Engineer: The target is a nucleotidyltransferase domain-containing protein from a Bacteroidales bacterium: MNIAIQNLASDLKSRFPEICFAFLFGSSQDGEVREGADIDLAVWLEDPSKRAELIPRIIGVVEAVVPRISCDLTLLNDAGEQLAFEALTGRELFIRDEAMDHYAAWYSLTCREYEDTIAWMKKQLLYRGYEVQWDH

The starting binder is a nanobody: DVQLVESGGGVVQPGGSLRLSCVASGYSVSDAWVGWYRQAPGKEREKVAHIDIFGRTNYADSAKGRFTISRDESKNTVYLQMNSLRPEDTAAYYCRAIAPRPDGNYWGQGTLVTVSS

How does it sit?

Analyst: The structures and outcomes here are computed, not measured, so real binding may differ. Numbering is sequential along each chain and follows no antibody scheme.

The nanobody covers a mostly helical surface. In CDR1, W33 lies against target M100, Y103 and Y107, and D31 forms a salt bridge with target K122. In CDR2, I53 and F54 meet a hydrophobic patch around target I118, while H50 joins framework K47 in engaging target E92. CDR3 runs along the target helix bearing D101, A104, S108 and C111.

Engineer: What does G55P in CDR2 do?

Analyst: It ranks worse than the start. G55 has no stable target contact, yet with proline the complex cannot be placed reliably. The loop may need a backbone shape that glycine allows and proline forbids.

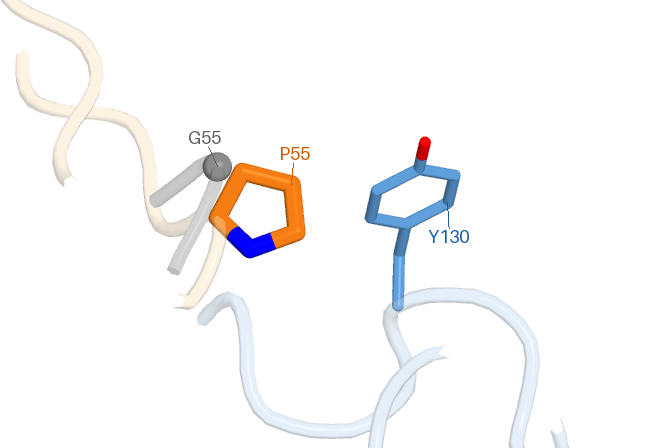
G55P near target Y130, with the old residue in gray, the new in orange and the target in blue. Throughout, dashed lines are the polar contacts of just the one model drawn; the discussion ignores those that don't recur across predictions.

Engineer: And I98V in CDR3?

Analyst: That edit is predicted to be advantageous and becomes the running best. Valine keeps isoleucine's packing against target Y103 and A104 and adds M100. The pose shifts, bringing hydrogen bonds from binder D31, W33 and Y37 to target Y107, E92 and D97 respectively, though binder W33 and I53 give up some contacts. The smaller side chain may let the nanobody settle differently.

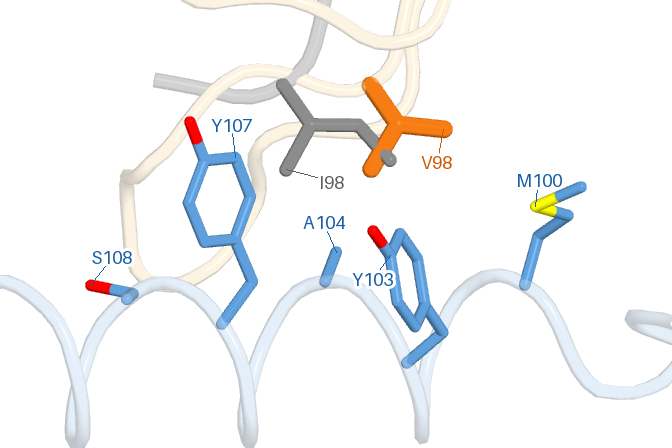
I98V with target M100, Y103 and A104.

Engineer: How does W33Y in CDR1 fare?

Analyst: It ranks far worse than the running best. Tryptophan rests against target M100 and Y103 and hydrogen-bonds to E92, whereas tyrosine yields no dependable pose. A single ring probably covers too little of this surface.

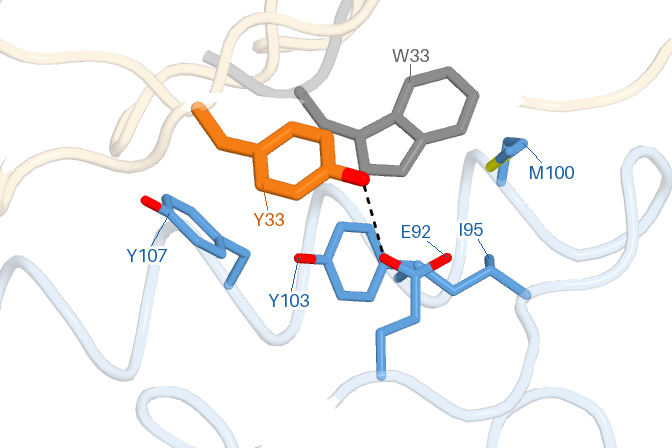
W33Y with target E92, M100, Y103 and Y107.

Engineer: What about R56Q in CDR2?

Analyst: It is predicted to be very damaging. Arginine hydrogen-bonds to the backbone of target G90 and lies against R91 despite their like charges. With glutamine the placement becomes uncertain, suggesting that arginine's reach and hydrogen-bond donors matter here.

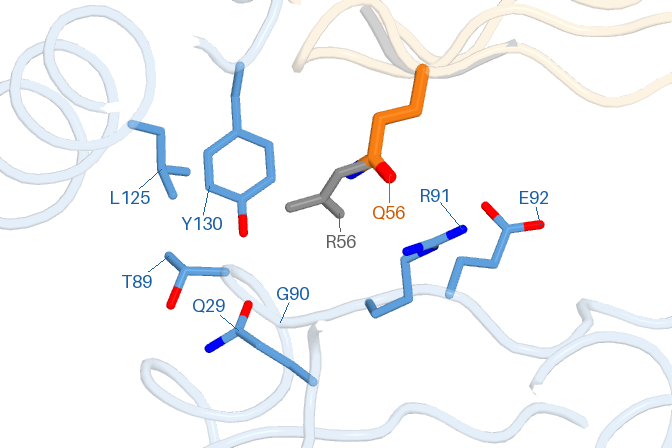
R56Q laid onto the earlier pose, with target G90, R91 and E92.

Engineer: And N105L in CDR3?

Analyst: It is superior by the score and joins I98V in the running best. Asparagine's hydrogen bond to target D101 gives way to leucine packing against M100, D101 and A104, a patch that seems to prefer a nonpolar partner. The pose shifts again: binder W33 regains target Y107 but loses its bond to E92, and binder D31 loses its salt bridge.

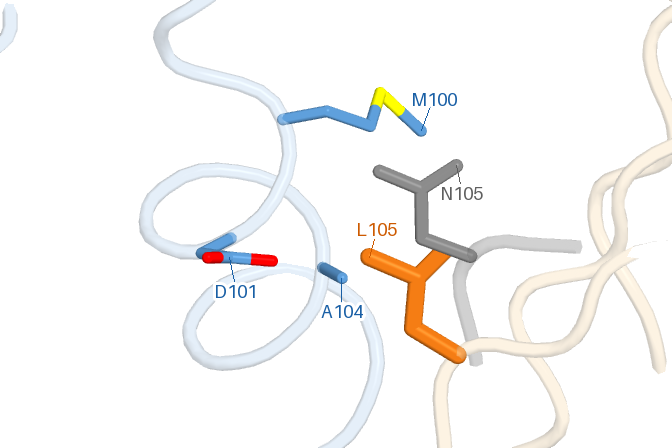
N105L with target M100, D101 and A104.

Engineer: What happens with W33H?

Analyst: The design ranks far worse. Tryptophan now spans target M100, Y103 and Y107, and histidine leaves no trustworthy pose. As with tyrosine, a smaller, more polar ring appears unable to replace the broad indole.

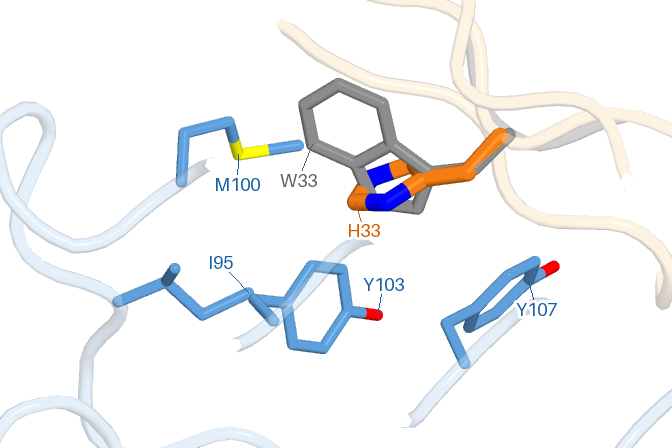
W33H laid onto the earlier pose, with target M100, Y103 and Y107.

Engineer: And I53A in CDR2?

Analyst: This is predicted to weaken binding greatly. Isoleucine nestles against target Y107, C111 and I118, while alanine only grazes Y107. The nanobody moves, and its F54 loses target M121. The methyl group probably leaves a hydrophobic space unfilled.

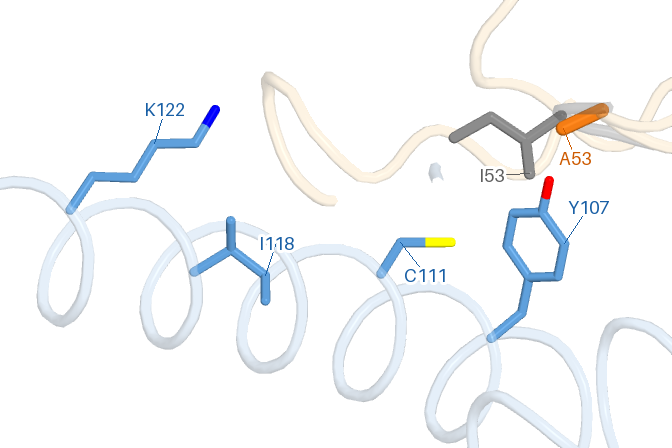
I53A with target Y107, C111, I118 and K122.

Engineer: How does L105D compare?

Analyst: It is inferior by the score, so leucine stays. Aspartate hardly reaches target M100, D101 and A104, which leucine covers. A negative charge likely suits neither the nonpolar surface nor the acidic D101.

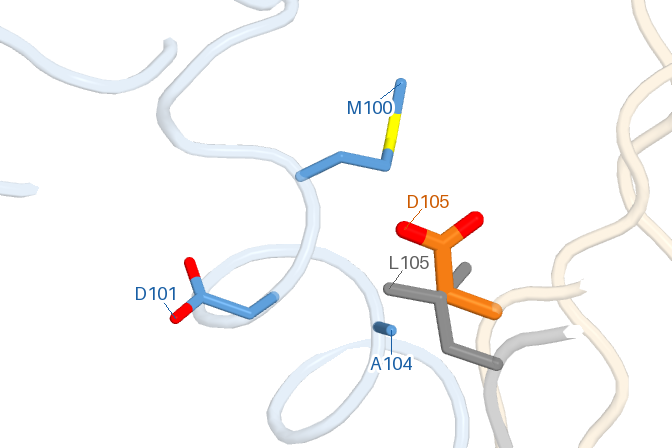
L105D with target M100, D101 and A104.

Engineer: What does D52R in CDR2 do?

Analyst: It is predicted to strengthen binding greatly and is carried into the running best. Aspartate only brushes target Y107. Arginine reaches target F23, hydrogen-bonds to the backbone of L88 and G90, and forms a salt bridge with E92. Its length and positive charge appear well matched to this cluster of oxygen atoms. Elsewhere, binder D31 recovers its salt bridge with target K122, while binder I53 loses some packing.

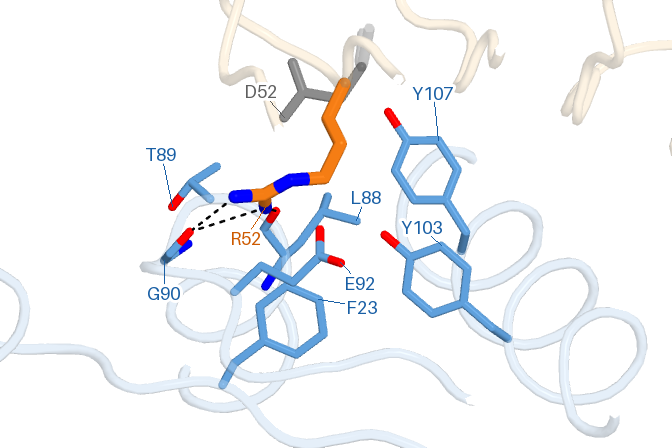
D52R with target F23, L88, G90 and E92.

Engineer: And A99Y in CDR3?

Analyst: That trial ranks far worse. Alanine lightly touches target S108, and tyrosine finds no lasting partner. Binder I53 loses contacts with target L88 and Y107, and binder P100 loses its backbone hydrogen bond to target R112. The bulky ring may disturb how the loops sit.

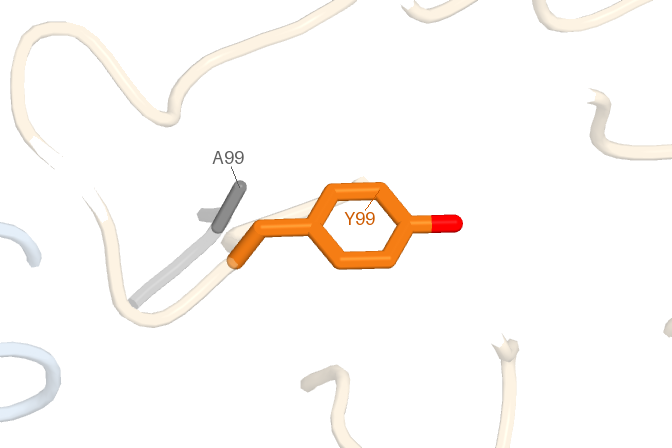
A99Y, with no target residue close enough to be drawn.

Engineer: What about D103L, also in CDR3?

Analyst: It is predicted to be tolerated, with no gain, so the running best stands. Aspartate hydrogen-bonds to target S108 and pairs with R112, whereas leucine simply leans on S108. That salt bridge seems dispensable, perhaps because packing compensates.

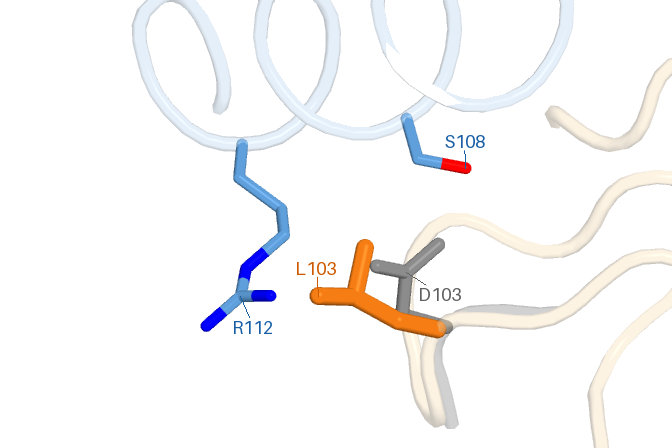
D103L with target S108 and R112.

Engineer: How does A32M in CDR1 fare?

Analyst: It ranks worse. Both side chains scarcely touch target Y107, so the local contacts don't explain the result. Elsewhere some contacts form, while binder P100 and R101 lose interactions with target R112.

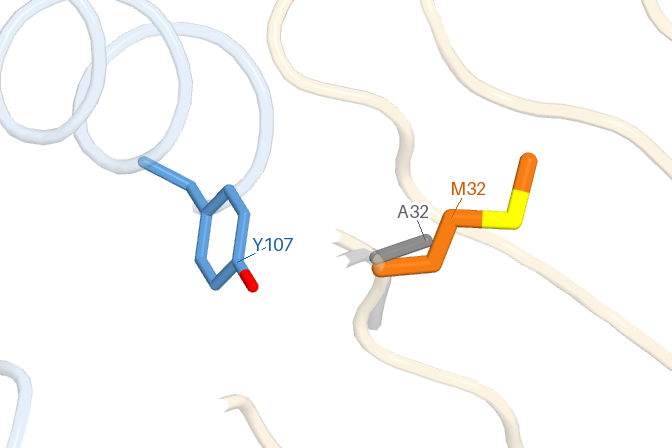
A32M with target Y107.

Engineer: And L105F?

Analyst: The ranking is about the same, and leucine is kept. Both residues cover target M100 and A104. Taken with asparagine and aspartate, this suggests that hydrophobic character matters more here than exact shape.

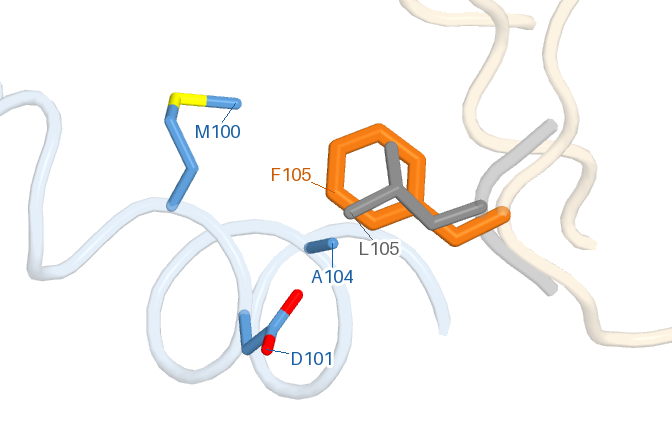
L105F with target M100, D101 and A104.

Engineer: What happens with I53F?

Analyst: It is predicted to be damaging. Isoleucine sits against target L88 and I118. Phenylalanine spreads over target F85, L88, T89, Y107 and C111 but leaves I118. Meanwhile binder S30 and D31 lose their bonds to target K122, and binder F54 loses target M121. The larger ring may gain its contacts at its neighbors' expense.

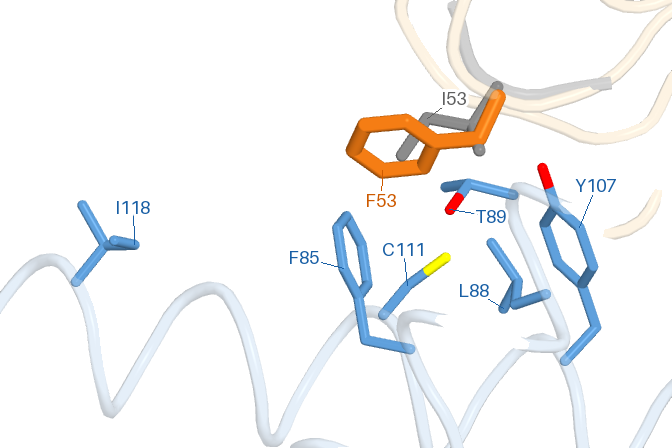
I53F with target F85, L88, T89, Y107, C111 and I118.

Engineer: And R96L in CDR3?

Analyst: It comes out about level by the score and is not adopted. Arginine rests on target M100, which leucine only skims. Binder L105 also loses M100, while binder I53 gains packing against target Y107. The arginine appears to contribute little overall.

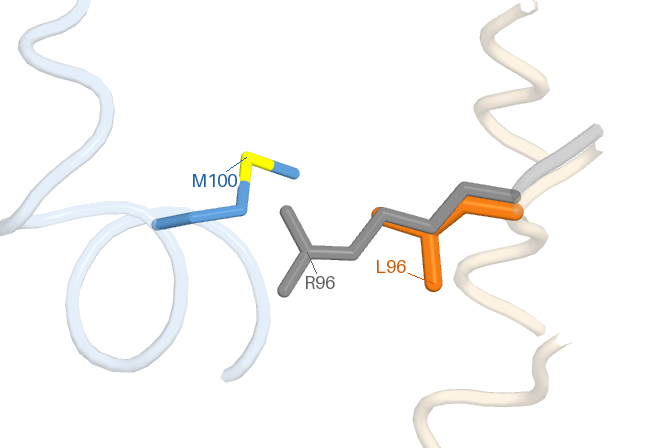
R96L with target M100.

Engineer: How does A32T compare?

Analyst: It is predicted to leave binding about unchanged, so alanine remains. Threonine, like alanine, makes only glancing contact with target Y107. Given the methionine result, this position may accept only fairly small residues.

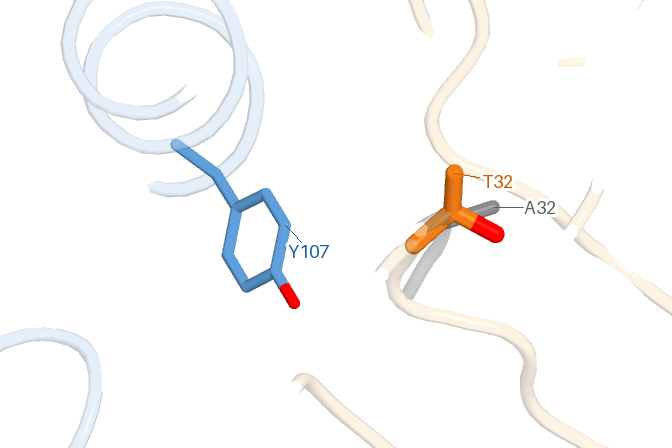
A32T with target Y107.

Engineer: Which design is best overall?

Analyst: I98V+N105L+D52R, which ranks far better than the start and has a confidently predicted interface: DVQLVESGGGVVQPGGSLRLSCVASGYSVSDAWVGWYRQAPGKEREKVAHIRIFGRTNYADSAKGRFTISRDESKNTVYLQMNSLRPEDTAAYYCRAVAPRPDGLYWGQGTLVTVSS

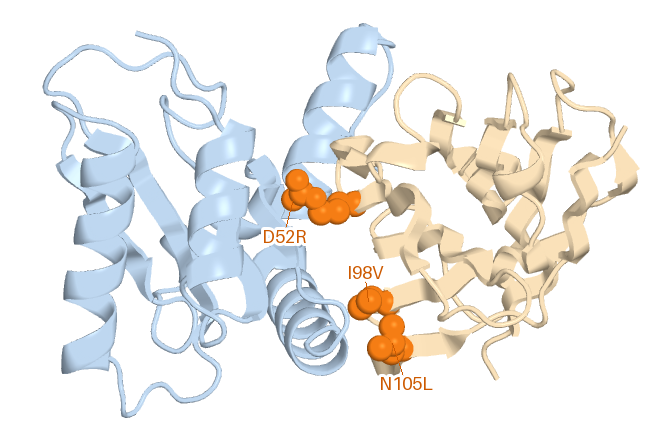
The whole final complex, with the target pale blue, the binder pale orange and the side chains from I98V+N105L+D52R as orange spheres.

Engineer: What does this target want from a binder?

Analyst: The predictions favor well-fitted hydrophobic side chains along its helices: tryptophan at binder position 33 against target M100, Y103 and Y107, isoleucine at 53 against L88 and I118, compact valine at 98, and leucine or phenylalanine at 105 over M100 and A104. They also favor arginines at binder positions 52 and 56, which bond to the target backbone around G90, with R52 also pairing with target E92.

Binder positions 96 and 103 each tolerate leucine. The predictions disfavor smaller rings at 33, alanine or phenylalanine at 53, proline at 55, glutamine at 56, negative charge at 105, and bulky side chains at 32 or 99.